The target is transcription elongation factor 1 homolog from flowering plants (Mesangiospermae).

Target sequence: MGKRKSTAKPPPKKRMDKLDTVFSCPFCNHGTGVECRLDMKNLIGEASCRICQESFSTTINALTEPIDIYSEWIDECERVNNYEDDG

Starting binder sequence: SMRMKLMIVLLQEIPKILAQVRAKPKDDPEVRRKRRQLEAIIAEAQANLRDNAQLFQRMKSLFREGIALIKRYRQ

Computed backbone of the complex, before any changes:
């Protein structure tokens, strides 16, 4: 009796299980302007926008991912905004 | 305002988190609950997009909770 077998050719899948490393900028709202960089030697993470050049740095650990740095930047932007109410 | 800009970027980022939550096993009650919460917050924010501190805090919380759920499913 015939059998169907799938010859393995695992094509590169979309990175559905990976969190993004490029994000929307909270200052200029450019959808892919923010990149995050992790320096595991100094335990420093940096998020920066290549369009408006705004940036954020924070301490990280071995479990930190780019999206965690971005989340901290969102909190910092709100914190600064509340302190410097300009609206 | 700055809060409005932050809400706008979350409206761009939360749907990406939702897509990953939707890819997780549907028989997990926490996955279903988080999916519903993320869907609801996107709809509420789109319909009521204005400077709103309480709405913004809820968006941030769900964004972080969605990230945490996704990380729990990565071995």
């Amino acid at each position: 009796m015939g059998k169907r077998k799938s010859t393995a050719k695992p094509p590169p899948k979309k990175r559905m299980d990976k969190l993004d490393t490029v994000f929307s900028c909270p200052f200029c709202n450019h959808g892919t302007g923010v990149e995050c960089r992790l320096d595991m030697k100094n335990l420093i993470g940096e998020a920066s926008c290549r369009i408006c050049q705004e940036s954020f740095s924070t301490t990280i650990n071995a479990l930190t991912e780019p999206i965690d740095i971005y989340s901290e930047w969102i909190d910092e932007c709100e914190r600064v905004n509340n302190y410097e109410d300009d609206g | 305002s700055m809060r409005m800009k932050l809400m706008i970027v979350l409206l761009q980022e939360i749907p990406k988190i939702l897509a990953q939550v939707r890819a997780k096993p549907k028989d997990d009650p926490e996955v279903r609950r988080k999916r519903r919460q993320l869907e609801a917050i996107i709809a509420e924010a789109q319909a009521n997009l204005r400077d709103n501190a309480q709405l913004f805090q809820r968006m941030k919380s769900l964004f972080r909770e969605g990230i945490a759920l996704i990380k729990r499913y990565r071995q």

Every structure and outcome here is a computed prediction, untested by experiment.

The first step applies K60R/R64Y to the starting binder, which serves as the reference until a variant beats it. Predicted binding is about the same, so neither substitution stays. On the binder's third helix, K60 lies against target I74 and forms salt bridges with D75 and E78, whereas arginine keeps only the D75 bridge. Tyrosine at 64 trades salt bridges to target E72 and D75 for packing against S71 and D75 and a hydrogen bond to D75, apparently an even exchange.

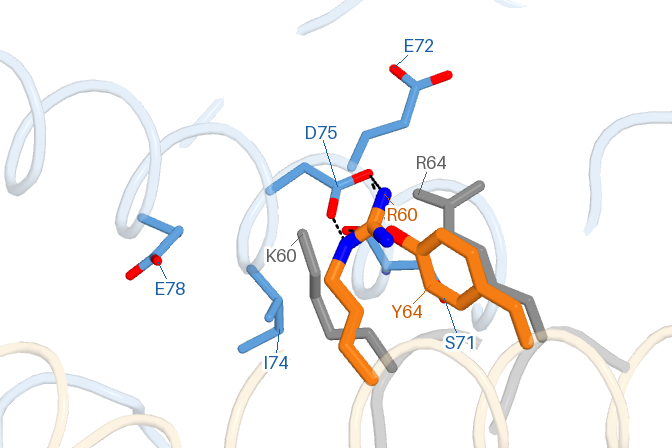
K60R/R64Y beside target S71, E72, I74, D75 and E78, with old side chains gray, new ones orange and target residues blue. The close-ups each come from a single predicted structure, whose polar contacts are dashed; the text goes by what most predictions agree on, which may be fewer bonds.

Next comes F63L on the same helix, a predicted loss. The phenylalanine ring rests against target I67 and Y70, while leucine loses both and only grazes S71. Leucine is also hydrophobic, so this patch seems to need the reach or flat face of a ring. F63 stays.

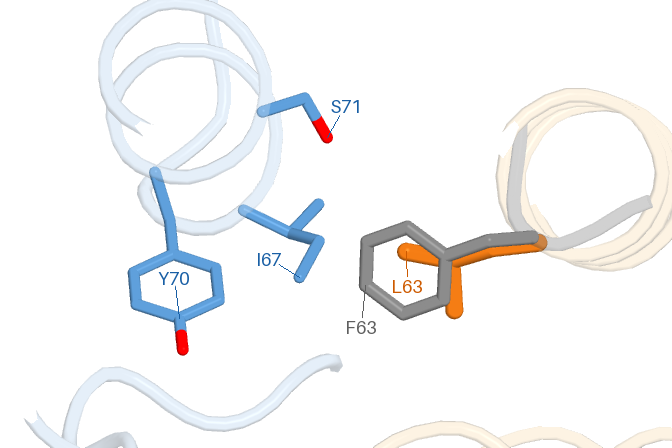
F63L beside target I67, Y70 and S71.

L6S/K60Y makes a far poorer predicted binder and is dropped. In the reference, L6 on the first helix nestles against target I74, C77 and E78, and K60 pairs with the target's nearby acids. The variant cannot be placed reliably on the target, so there are no new contacts to read. Losing a hydrophobic anchor, a positive charge or both could be responsible.

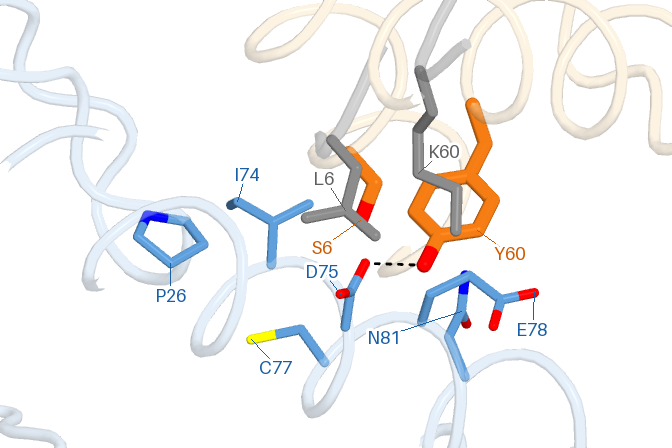
L6S/K60Y with target I74, D75, C77 and E78.

With F63Y, the prediction holds level and the reference stands. Tyrosine covers target I67 and Y70 just as phenylalanine does. That fits the idea that the ring does the work here, with the added hydroxyl making little difference.

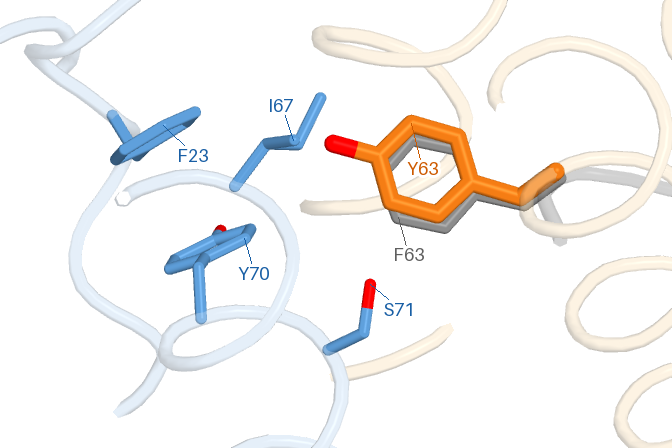
F63Y among target F23, I67, Y70 and S71.

K16I/R64K brings no real predicted change and is set aside. Isoleucine at 16, on the first helix, gives up a salt bridge and hardly reaches target D20. Lysine at 64 still pairs with target D75 but lets go of S71 and E72. These lost polar contacts appear to be dispensable.

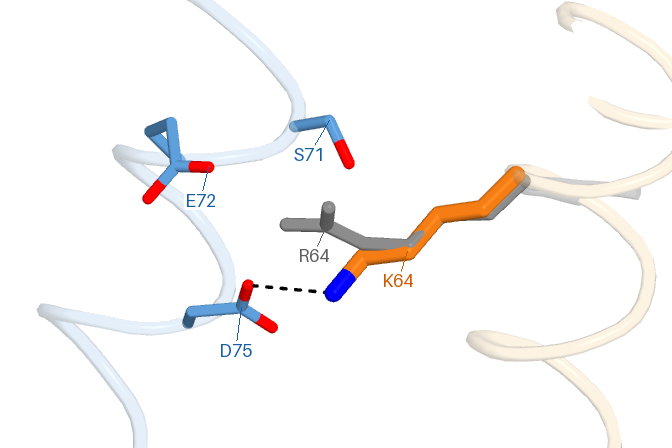
R64K near target S71, E72 and D75.

The step to I8T/I67T is also neutral in the prediction, leaving the reference as it is. On the first helix, T8 settles against target N29, which isoleucine only brushes. On the third, binder T67 keeps the contact with the target's own I67. Threonine branches close to the backbone as isoleucine does, which may let it stand in despite being smaller and more polar.

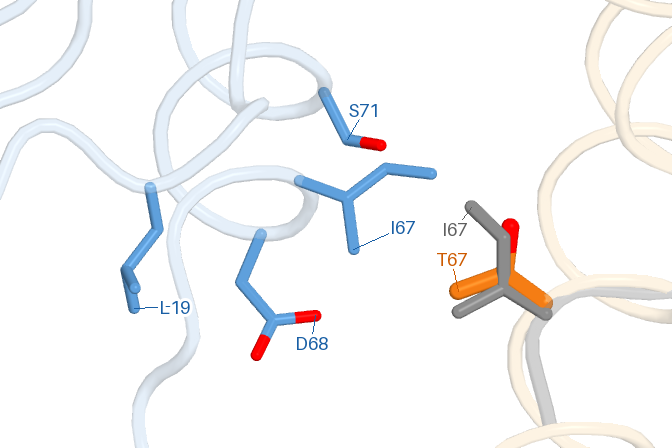
Binder I67T facing target L19, I67, D68 and S71.

K5Y/F56W gives a predicted loss and is not kept. Tyrosine at 5, on the first helix, replaces a hydrogen bond to the backbone of target F27 with packing against F27 and N29. Tryptophan at 56, on the third, retains target I74 and E78 and adds a hydrogen bond to E78, but binder L6 loses touch with I74. The bulkier ring may disturb that shared patch, though this step cannot separate the two substitutions.

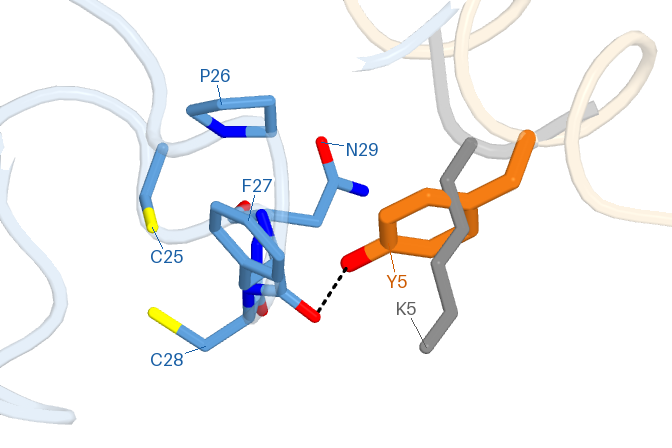
K5Y along the target loop from C25 to N29.

K5R alone leaves predicted binding essentially unchanged, so the reference keeps its lysine. Arginine offers the same hydrogen bond to the backbone of target F27, as suits another long, positively charged donor.

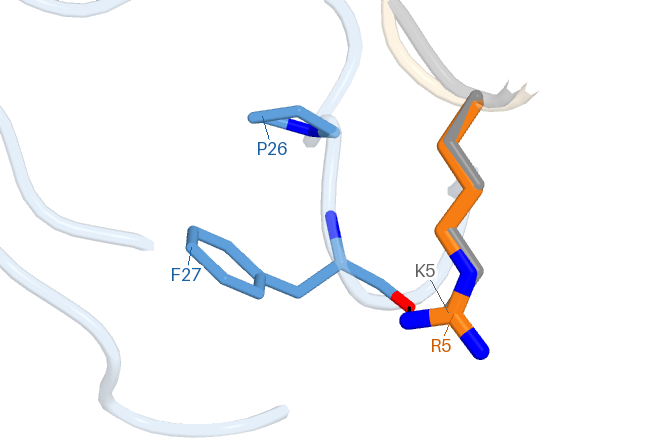
K5R next to target P26 and F27.

The K16E/I67L variant is a poorer predicted binder and is discarded. Reversing the charge at 16 switches its salt bridge from target D20 to K18, while binder L67 reaches target L19 and F23 as well as I67. Meanwhile, binder K5 and Q12 lose their hydrogen bonds to target F27 and S24. One reading is that the new contacts come at the cost of the first helix's fit along the target loop.

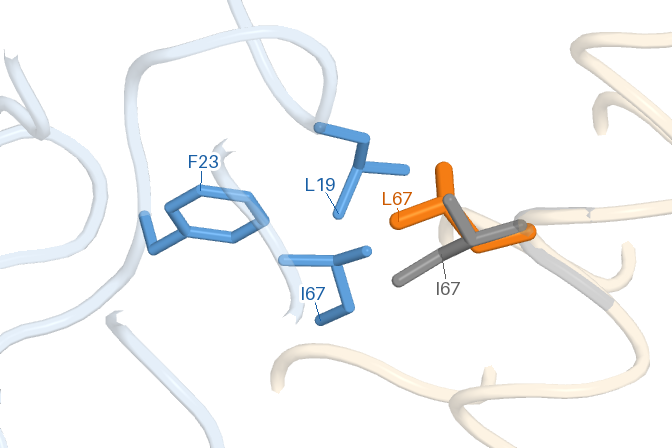
Binder I67L with target L19, F23 and I67, the old binder overlaid on the new pose.

V9A/Q20H, both on the first helix, produces a predicted gain and becomes the reference. Valine at 9 leans against target S24, whereas alanine is joined to it by a backbone hydrogen bond, perhaps because a smaller side chain lets the helix sit closer. Histidine at 20 exchanges a hydrogen bond to the backbone of target K18 for packing against L19. Either substitution, or both, could account for the gain.

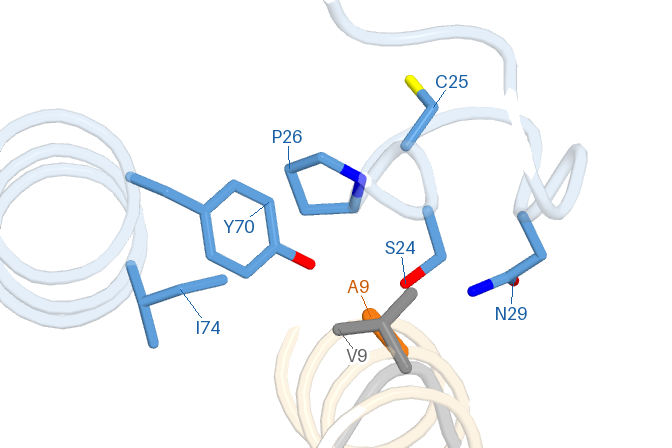
V9A surrounded by target S24, P26, N29, Y70 and I74.

Against this reference, R74K makes little predicted difference and is not carried forward. Near the end of the third helix, lysine preserves the salt bridge to target E65 and also touches D17. Either positive side chain seems to serve.

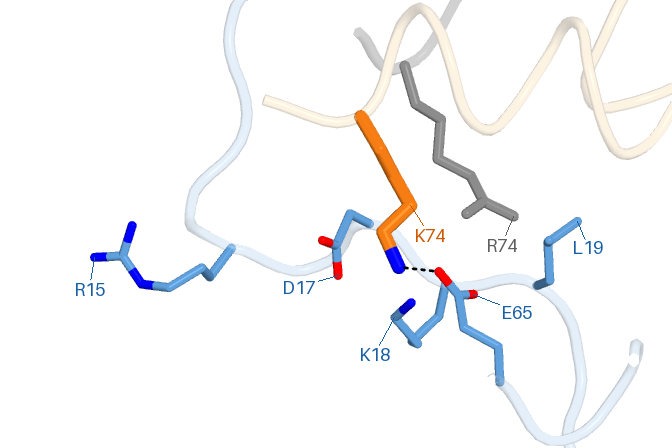
R74K near target D17, L19 and E65.

K5Y/K71R yields a better predicted binder, which takes over as the reference. Y5 loses lysine's hydrogen bond to target F27 but keeps the packing there and the backbone hydrogen bond to N29. On the third helix, K71 pairs with target D68 and merely lies against E65, while R71 forms salt bridges with both. Arginine's broad charged group suits neighboring acids, which is a plausible source of the gain, although the substitutions arrive together.

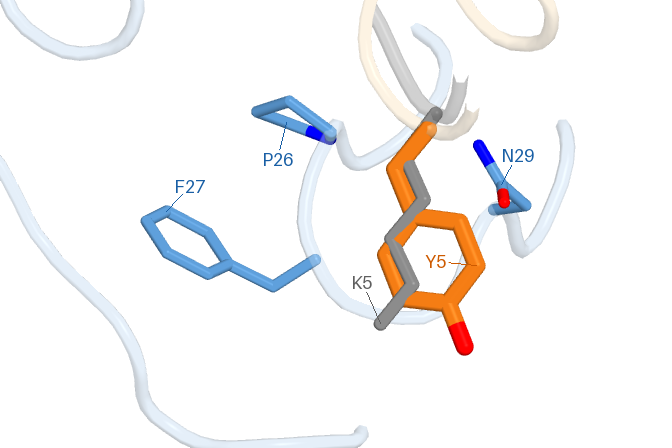
K5Y beside target P26, F27 and N29.

Y5K/R64K comes out about even in the prediction, so Y5 and R64 remain. The restored lysine at 5 regains its hydrogen bond to the backbone of target F27, and K64 holds target D75 while losing S71. With no evident cost to undoing the tyrosine here, R71 looks the likelier contributor to the previous step.

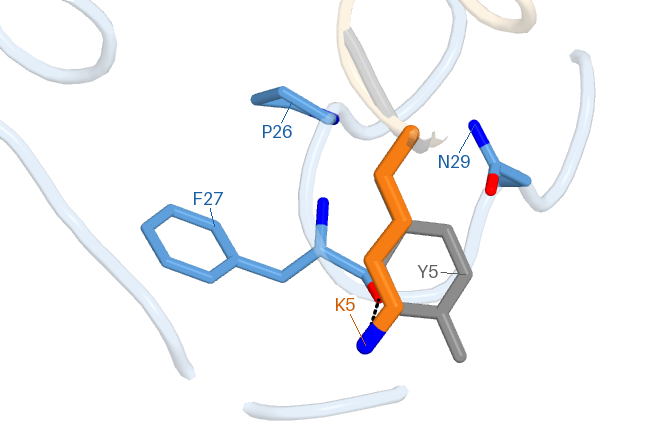
Y5K beside target P26, F27 and N29.

For Y5R/R64K, predicted binding again stays level, and the reference is unchanged. Arginine at 5 lies along target F27 and keeps the backbone hydrogen bond to N29, while K64 again pairs with target D75. A long side chain's carbon stem can apparently cover this part of the loop about as well as a ring.

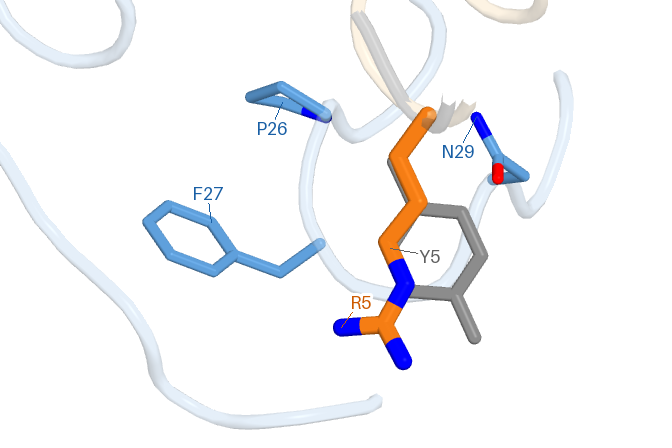
Y5R with target P26, F27 and N29.

K24H/F56Y results in a predicted loss and is left behind. K24, in a binder loop, only skims target M16 and D17, and histidine makes no lasting contact. Tyrosine at 56 gains a hydrogen bond to target E78 but loses phenylalanine's contact with I74. As in the step containing F56W, a polar group on this ring coincides with less packing against I74. That suggests a common cause, though neither substitution is tested alone.

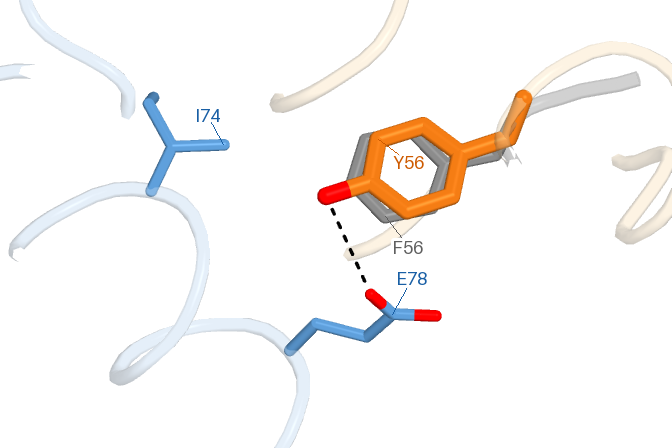
F56Y facing target I74 and E78.

I8V has no appreciable predicted effect, and I8 stays. The shorter valine still meets target N29, so the extra carbon of isoleucine seems to add little against this polar loop residue.

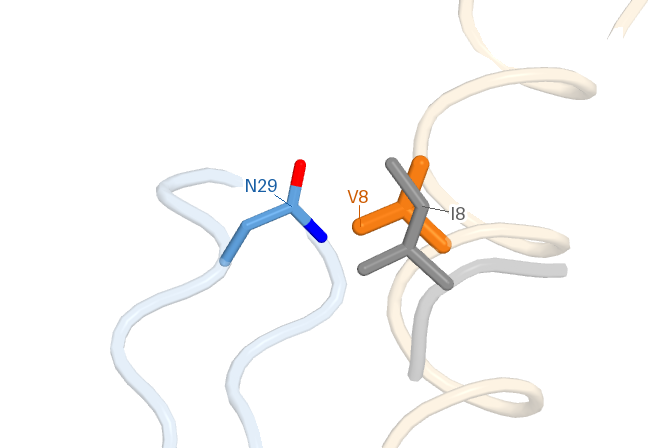
I8V next to target N29.

F63W is a predicted gain and joins the reference. Tryptophan keeps the contacts with target I67 and Y70 and extends to S71. Elsewhere, binder K16 now rests against target D20, and binder R71 against target L19. As the only substitution, W63 earns the credit, probably because its larger ring covers more of the target helix. This fits the poorer result for leucine and the level one for tyrosine.

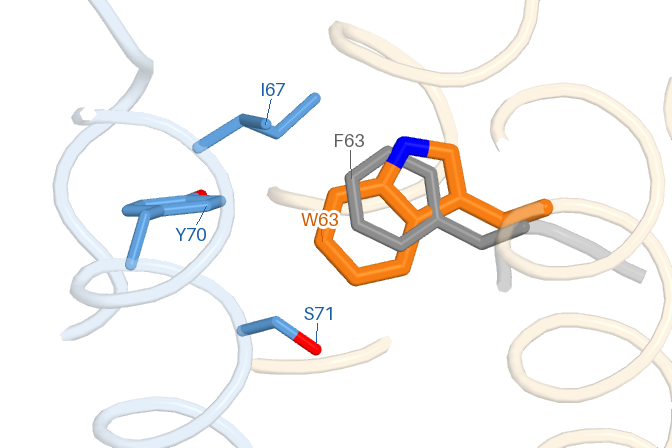
F63W against target I67, Y70 and S71.

L6R/K60T brings a large predicted loss, and the reference stands. No dependable arrangement of the complex emerges, so only the old contacts offer clues. Arginine puts a charge where leucine fits against target I74, C77 and E78, and the short, neutral threonine cannot replace lysine's salt bridges to D75 and E78. As with L6S/K60Y, the damage could come from either position.

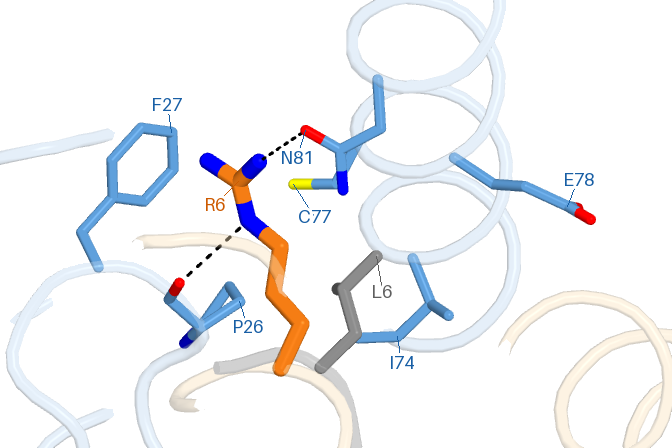
L6R among target F27, I74, C77, E78 and N81.

The best design overall carries K5Y/V9A/Q20H/F63W/K71R. It is a far better predicted binder than the start, with a confidently modelled interface.

Final binder sequence: SMRMYLMIALLQEIPKILAHVRAKPKDDPEVRRKRRQLEAIIAEAQANLRDNAQLFQRMKSLWREGIALIRRYRQ

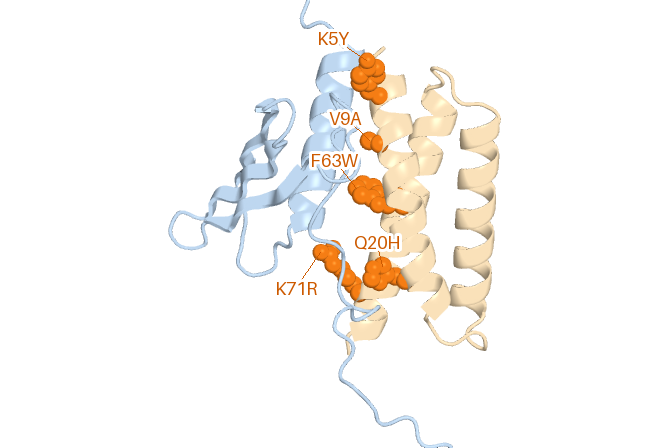
The final complex, with the target pale blue, the binder pale orange and side chains that differ from the start as orange spheres.

Against this target, the predictions favor a binder that covers the helix face formed by I67, Y70, I74 and C77 with hydrophobic side chains. That means a large aromatic ring at binder position 63, where tryptophan is the best of those tried, along with leucine at 6 and phenylalanine at 56. Around this core, they favor positive charges facing the target's acids: binder K60 at D75 and E78, R71 at E65 and D68, and either arginine or lysine at 64 and 74.

Along the target's loop, the favored binder combines a small alanine at 9 with histidine at 20, and retains E13, never varied here, hydrogen bonded to target S24. Binder positions 5 and 8 look forgiving, with lysine, arginine or tyrosine accepted at 5 and isoleucine, valine or threonine at 8.

The predictions argue most strongly against replacing binder L6 and K60 together. They also disfavor leucine at 63, the K16E/I67L pair, and the pairs that put tryptophan or tyrosine at 56, where a new hydrogen bond comes with poorer coverage of target I74.